How can a binder grip a surface where greasy side chains and exposed backbone lie among charged residues? That is the problem posed by this site on a helix-turn-helix domain-containing protein from Alphaproteobacteria. Nonpolar patches call for close cover, while any polar group that gets buried needs a partner.

Target sequence: MDGAVARAVKLINDGALDAESVVSLAMRLGISSRHLARLFERYVGATPRQLAKTLRVQRAKRLLDAGGRTMTDIAFQAGFGSLRRFNAAFAEFYGRAPSSLRAKKNRG

Starting nanobody: QVQLVESGGGLVQPGGRLRLSCAASGFTGNPYAMQWYRQSPGTERELVAAILFILNITDYGDSVKGRFTISRDNAKTTVYLEMNSLKPEDTATYYCSARSNGEKYWGRGTQVTVSS

The two are predicted to dock like this:
Amino acid sequence: MDGAVARAVKLINDGALDAESVVSLAMRLGISSRHLARLFERYVGATPRQLAKTLRVQRAKRLLDAGGRTMTDIAFQAGFGSLRRFNAAFAEFYGRAPSSLRAKKNRG
Amino acid sequence: QVQLVESGGGLVQPGGRLRLSCAASGFTGNPYAMQWYRQSPGTERELVAAILFILNITDYGDSVKGRFTISRDNAKTTVYLEMNSLKPEDTATYYCSARSNGEKYWGRGTQVTVSS
Repeated sequence: MDGAVARAVKLINDGALDAESVVSLAMRLGISSRHLARLFERYVGATPRQLAKTLRVQRAKRLLDAGGRTMTDIAFQAGFGSLRRFNAAFAEFYGRAPSSLRAKKNRG
Repeated sequence: QVQLVESGGGLVQPGGRLRLSCAASGFTGNPYAMQWYRQSPGTERELVAAILFILNITDYGDSVKGRFTISRDNAKTTVYLEMNSLKPEDTATYYCSARSNGEKYWGRGTQVTVSS
């Protein structure tokens, strides 16, 4: 049971839910999507999609800090399907737009 | 029920250090994430630090990066904020928060005052 969660977290961290569904991920793990959801509720405290979103935002932050990329490049390299989704998720997590954080760094 | 209790705030001189603690209870297992926020009078609450429990991934507000460190105690659902090189601008009420299964929880806050 803990093994399935560990495998799922690793696959999601490697980008699995950027291109495939939660159902498809569960099938790869040999369990139902309902069982995967119960495991995440108990052992992670979030849905698989929420974990994927958090990890995309954190990946985007690292790309932003590294500099040298447009916001569009950052969004798609982090695994977002659109600039709009990237901006929304980033603001939800950090409380600020990605451009606002870049502006602060450039002034520093 | 879920409770978050902050401690460790106080008065400290510029350049000093403090360690905040947030003890969480009432979760079945670990929460998804825990965070520190801060707020000064007349300002919006801002993210200071966050930790994602499943992977121990940490993140920081830009104004504190390199000076503050978030960590956790695996044996207890407790997070810490080690604050070094404190500045008067760090003066605020510091709030612990936690997220788990679609819910967000807040502590009462602890005051940090950096002044000579």

All structures and effects on binding here are a model's predictions, presumably reasonable but not measured. Numbering is sequential along each chain, with no antibody scheme, and substitutions are always in the binder. Each round modifies the working design, the best so far, and is compared with it.

Round 1. What follows from T to Q at position 28, L to E at position 52 and R to K at position 99?

Result: The variant ranks far lower, with no reliable placement on the target. In CDR2, L52 packs against target T54, whereas the other two residues make little or no contact. Burying a charge at 52 may be costly, though that substitution is not tested alone.

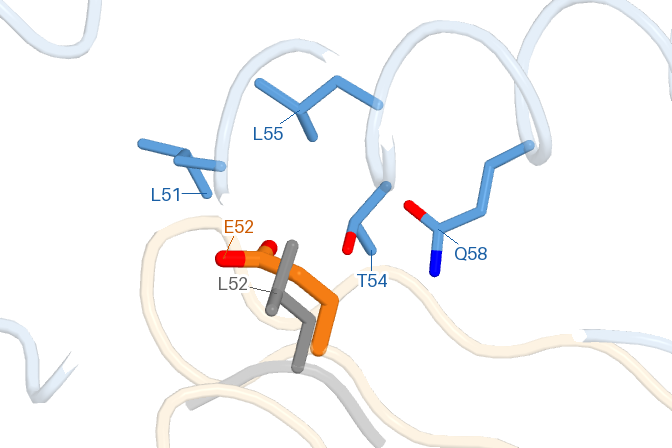
L to E at position 52 near target L51, T54, L55 and Q58, with old side chains gray, new ones orange and target residues blue in all close-ups. These views use one predicted model apiece and draw its polar contacts as dashes; a bond that most other predictions lack is treated as absent in the text.

Round 2. What about Y to V at position 32, L to G at position 55, D to E at position 59 and S to N at position 100?

Result: Predicted affinity is much lower, and no convincing complex emerges. The Y32 ring in CDR1 covers the target's V44–A46 turn, Q50 and L51, and binder L55 rests on target V9, N13 and L55. Shrinking both probably removes too much packing.

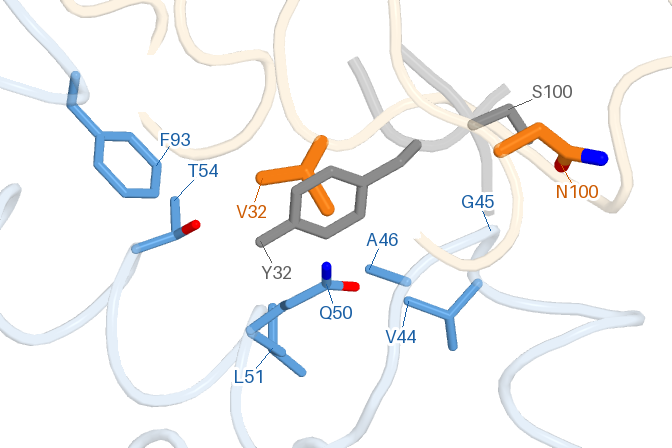
Y to V at position 32 and S to N at position 100, with target V44–A46, Q50, L51 and T54.

Round 3. How does the binder fare with T to G at position 28, L to N at position 55 and S to G at position 100?

Result: It ranks far lower and cannot be docked with confidence. Only position 55 has substantial contacts to lose, and polar asparagine would be a poor cover for target V9 and L55. Two new glycines may also loosen the loops.

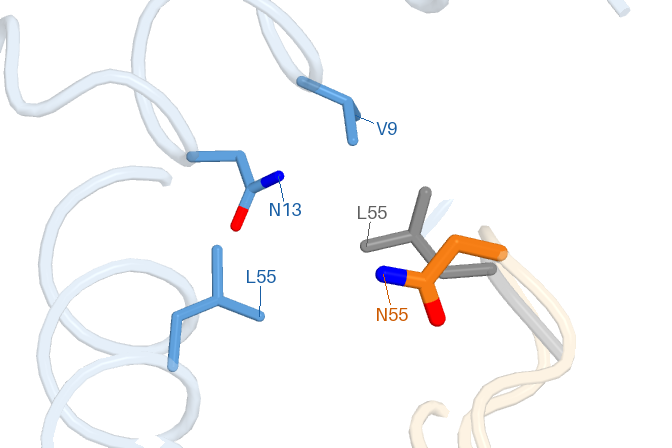
L to N at position 55, with target V9, N13 and L55.

Round 4. What comes of N to P at position 30, Y to F at position 32 and N to G at position 101?

Result: This variant ranks higher and becomes the working design. P30 packs on target R42 and Y43, where asparagine had no steady contact. F32 still covers the turn but gives up hydrogen bonds to target Q50 and T54. In CDR3, G101 sheds the side-chain contacts while keeping a backbone hydrogen bond to target G45, and binder K104 gains a salt bridge to target E92. New packing and charge pairing may outweigh the lost bonds, but the credit cannot be divided.

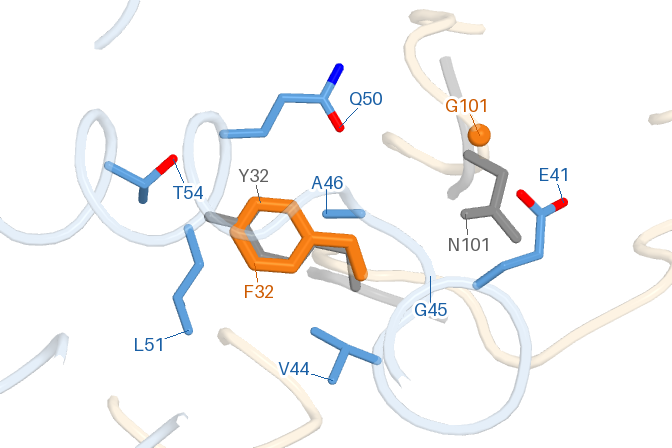
Y to F at position 32 and N to G at position 101, with target E41, V44–A46, Q50, L51 and T54.

Round 5. Consider P to V at position 30, L to Q at position 52, G to K at position 102 and K to D at position 104. What happens?

Result: Predicted affinity falls sharply. V30 and Q52 only graze surfaces near those their predecessors packed against. The bridge to target E92 disappears, as expected when an acid replaces the lysine, and K102 adds no firm contact.

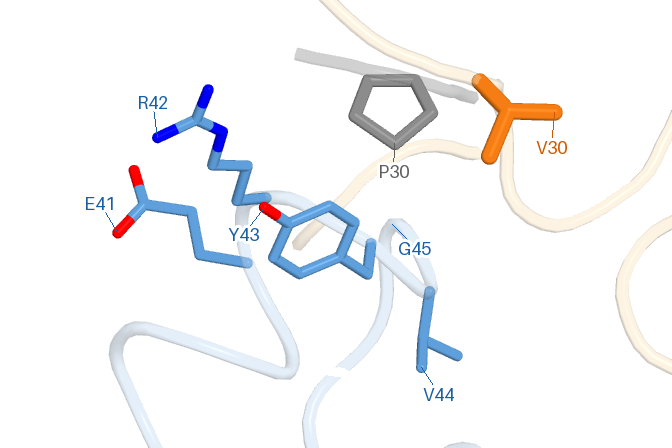
P to V at position 30, with target E41–G45.

Round 6. What is the effect of I to F at position 54, I to T at position 57, D to F at position 59 and K to H at position 104?

Result: The ranking is far lower, and the binding position is uncertain. A ring may fit poorly where I54 meets target M1, V9 and V44. F59 cannot reproduce the aspartate's hydrogen bond to target Y94, and mostly neutral histidine is a weak partner for target E92.

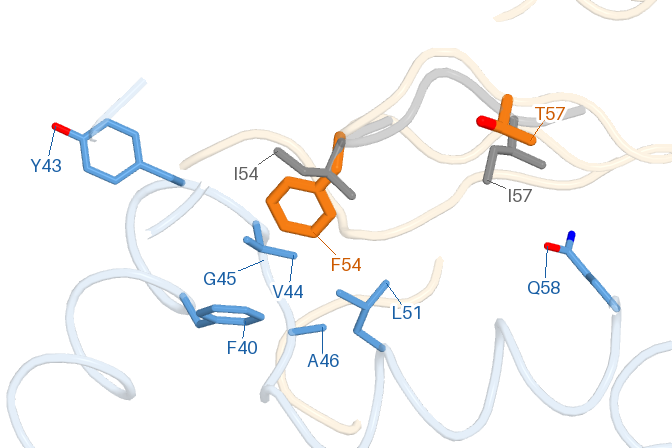
I to F at position 54 and I to T at position 57, laid onto the earlier pose near target V44, L51 and Q58.

Round 7. Where do P to K at position 30, F to Y at position 32, L to I at position 52 and R to K at position 99 lead?

Result: They lead to a lower rank. Y32 regains a hydrogen bond to target T54 but leaves L51, K30 shifts off target R42, and I52 packs as before. K99 loses the salt bridge that R99 makes to target E92 in the working design, perhaps through shorter reach. A new bridge from binder D62 to target K105 does not make up the difference.

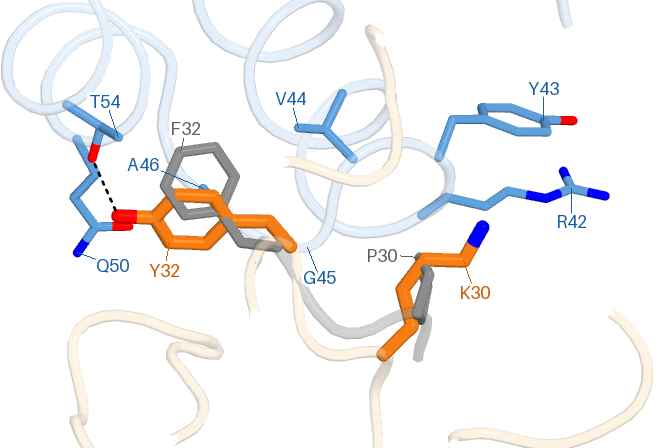
F to Y at position 32 and P to K at position 30, with target R42–A46, Q50 and T54.

Round 8. How do P to E at position 30, R to K at position 99 and G to P at position 102 compare?

Result: Predicted affinity is lower. E30 merely brushes the target's turn, and the bridges from binder positions 99 and 104 to target E92 both vanish. These losses plausibly exceed the gain of a hydrogen bond from the G101 backbone to target Q50.

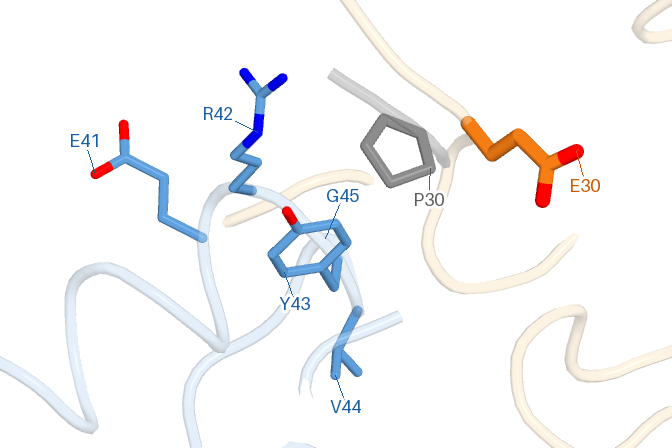
P to E at position 30, with target E41–G45.

Round 9. What happens with P to V at position 30, P to Y at position 31, F to L at position 32 and I to S at position 54?

Result: The design ranks far lower and finds no dependable pose. Losing two prolines and a ring probably reshapes CDR1, while small, polar serine offers little to target V9 and V44.

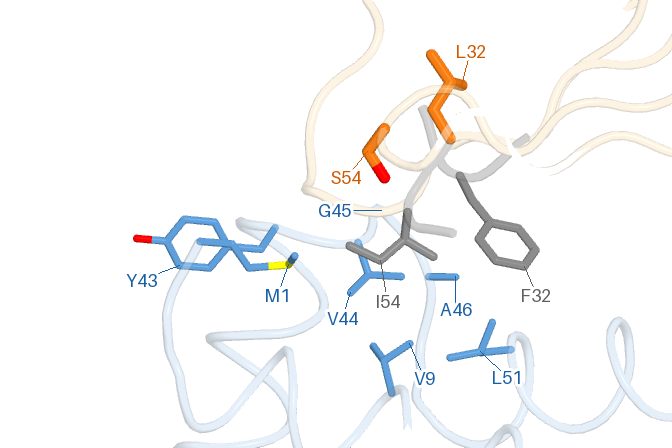
F to L at position 32 and I to S at position 54, laid onto the earlier pose near target V9, V44 and L51.

Round 10. And P to S at position 31, L to F at position 55 and K to I at position 104?

Result: The rank drops steeply, and the binder docks differently. F55 leaves target V9, N13 and L55 for V44, A46, L51 and T54, the patch F32 occupies in the working design. I104 lies against target G95 instead of pairing with E92. Fresh contacts evidently need not compensate for a lost arrangement.

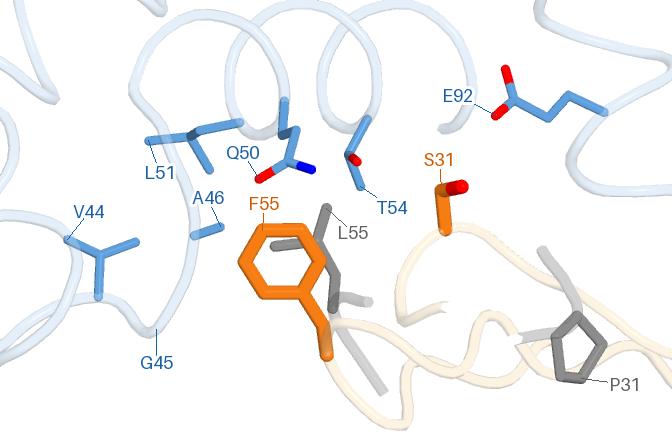
L to F at position 55 and P to S at position 31, with the old binder laid onto the new pose near target V44, A46, L51 and T54.

Round 11. What do F to Y at position 32, S to R at position 100, G to L at position 101 and G to S at position 102 do?

Result: The variant ranks lower. R100 forms a salt bridge with target E41, and L101 packs on target E41, G45 and A46. However, binder K104 loses target E92 and Y32 loses target L51. With gains on one side and losses on the other, the contacts do not settle the cause.

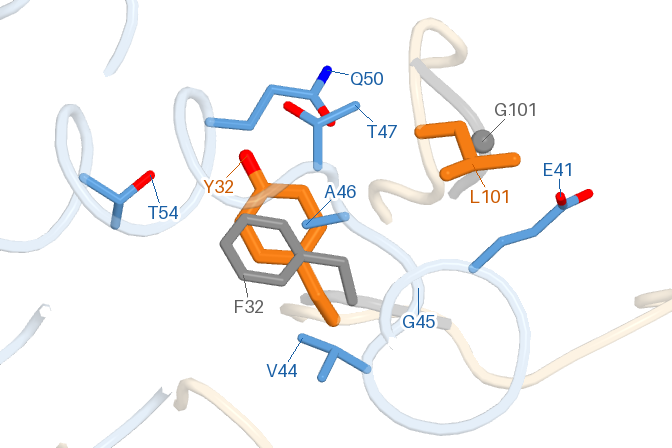
F to Y at position 32 and G to L at position 101, with target E41, V44–T47, Q50 and T54.

Round 12. How does the design respond to P to M at position 31, F to Y at position 32 and Q to V at position 35?

Result: Predicted affinity is about unchanged, so the working design stays. Positions 31 and 35 remain at the fringe of the interface. Y32 trades packing on target L51 for a hydrogen bond to T54, suggesting that either ring can serve.

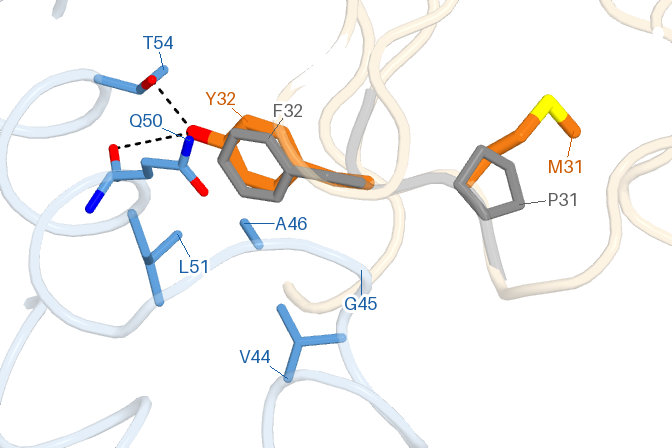
F to Y at position 32 and P to M at position 31, with target V44–A46, Q50, L51 and T54.

Round 13. What follows from P to F at position 30, F to Y at position 32, S to G at position 100 and G to Y at position 101?

Result: The two rank about level, and the working design is kept. F30 packs on target Y43 and V44, and Y32 bonds to target T54. Y101 spreads over target E41 and G45–T47 while retaining the backbone bond to G45. Large rings can apparently fit here without a net gain.

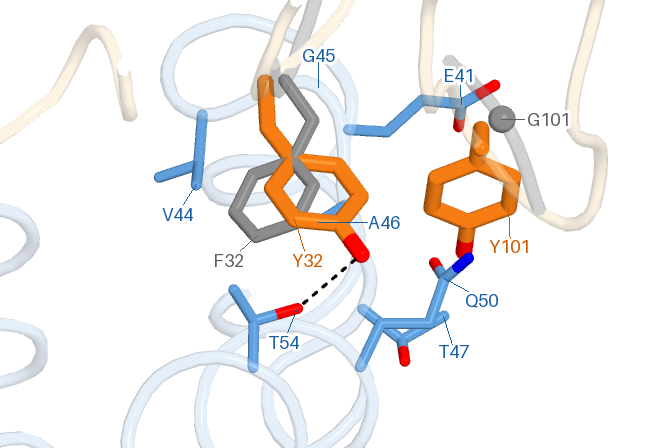
F to Y at position 32 and G to Y at position 101, with target E41, V44–T47, Q50 and T54.

Round 14. What about P to T at position 31, L to M at position 52 and G to S at position 101?

Result: Predicted affinity is far lower, and the pose changes. M52 now reaches target F93 and Y94 as well as T54, while S101 loses the backbone bond to target G45. The contacts do not reveal which substitution drives the move.

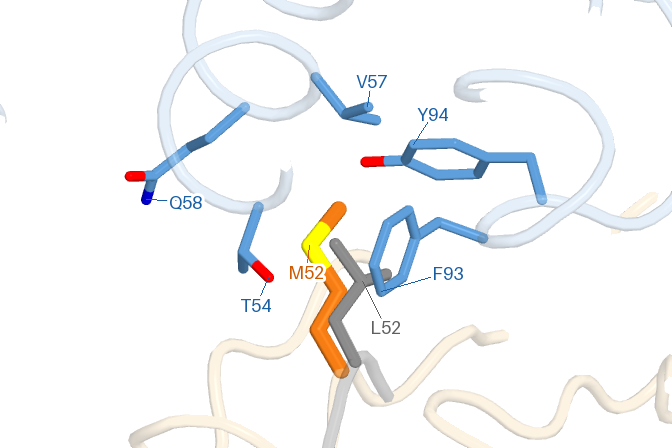
L to M at position 52, with the old binder laid onto the new pose near target T54, Q58, F93 and Y94.

Round 15. What comes of A to L at position 33, I to V at position 54, I to K at position 57 and G to S at position 102?

Result: The variant ranks higher, and all four substitutions carry forward. L33 reaches target F93, which alanine did not steadily touch. V54 keeps target V9 and V44 but releases M1, and K57 packs on target Q58 despite the like charge of R62 nearby. Binder L52 moves from target T54 to L51, and the G101 backbone gains a bond to target Q50. Better nonpolar fit is a plausible shared explanation.

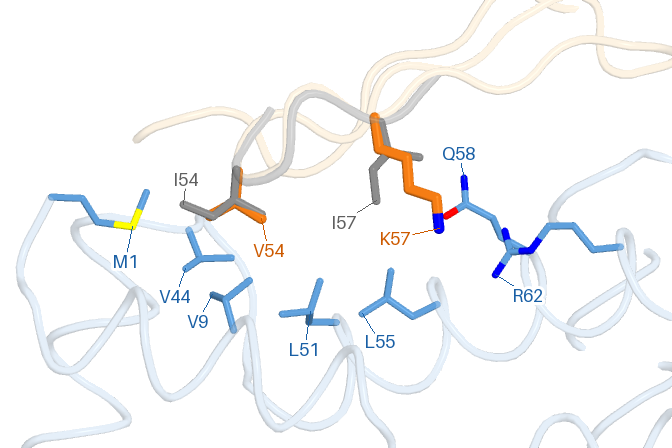
I to V at position 54 and I to K at position 57, with target M1, V9, V44, Q58 and R62.

Round 16. How does the binder fare with F to Y at position 32, D to S at position 59, S to G at position 100 and G to A at position 101?

Result: It ranks far lower, with no trustworthy complex. Y32 and G100 were tolerated together in round 13, albeit in another background. Suspicion therefore falls on A101, or on losing the hold of D59 on target Y94.

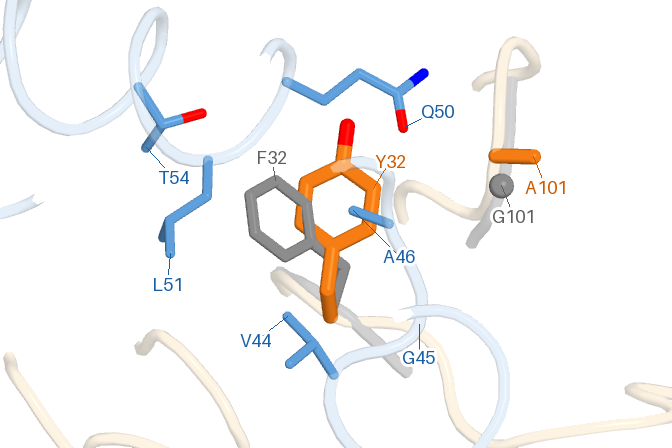
F to Y at position 32 and G to A at position 101, laid onto the earlier pose near target V44–A46, Q50, L51 and T54.

Round 17. What is the effect of P to Y at position 30, A to I at position 50 and L to V at position 55?

Result: Predicted affinity is much lower. Y30 only skims the target's turn, and the shorter V55 hardly reaches target V9. I50 still packs on target F93, but hydrogen bonds from framework Y37 to target F93, and from framework E44 and R45 to target R96, are lost. Its added bulk may push the framework away.

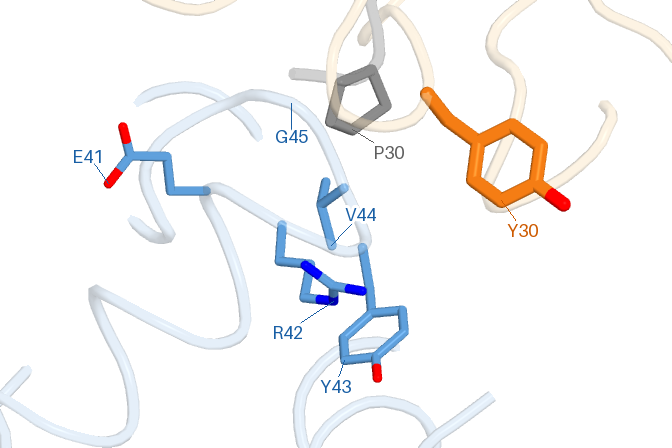
P to Y at position 30, with target E41–G45.

Round 18. Where do L to A at position 33, L to I at position 52 and D to E at position 59 lead?

Result: The design ranks lower. A33 loses target F93, and I52 packs on target T54 instead of L51. E59 keeps the hydrogen bond to target Y94 but shifts its packing to F93. This fits a useful role for L33 without isolating it.

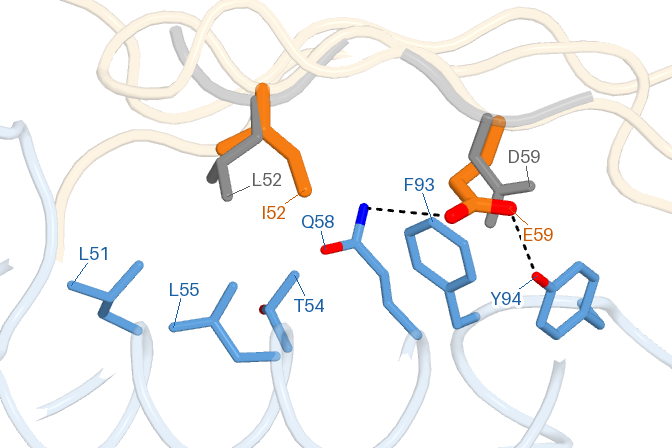
D to E at position 59 and L to I at position 52, with target L51, T54, F93 and Y94.

The best design is the one from round 15, which also carries the substitutions of round 4. It ranks far higher than the start, and its interface is confidently predicted.

Final nanobody: QVQLVESGGGLVQPGGRLRLSCAASGFTGPPFLMQWYRQSPGTERELVAAILFVLNKTDYGDSVKGRFTISRDNAKTTVYLEMNSLKPEDTATYYCSARSGSEKYWGRGTQVTVSS

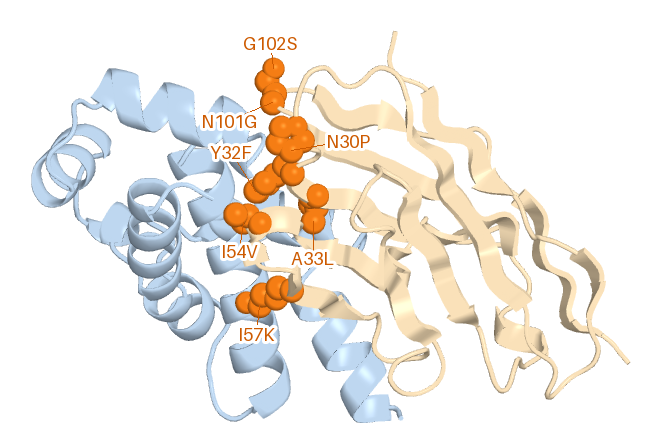
The final complex, with the target pale blue, the binder pale orange and side chains that differ from the start as orange spheres.

What does this target want? Around its R42–A46 stretch, the predictions favor proline at binder position 30, an aromatic ring at 32 and a backbone hydrogen bond from 101 to target G45. They favor aliphatic residues in CDR2: L52 against target L51, V54 against target V9 and V44, and L55 against target V9. Target F93 and Y94 are best covered by binder L33, L47 and a small A50, with D59 hydrogen-bonding to Y94. Around this packing, binder R99 pairs with target E92, framework E44 and E46 with target R96, and binder D62 with target K61.

The predictions disfavor polar replacements at binder positions 52, 54 and 55, loss of the ring at 32, and replacement of D59, R99 or K104. Because substitutions always come in groups, these preferences are inferences, and extra contacts appear to help only when the existing pose survives.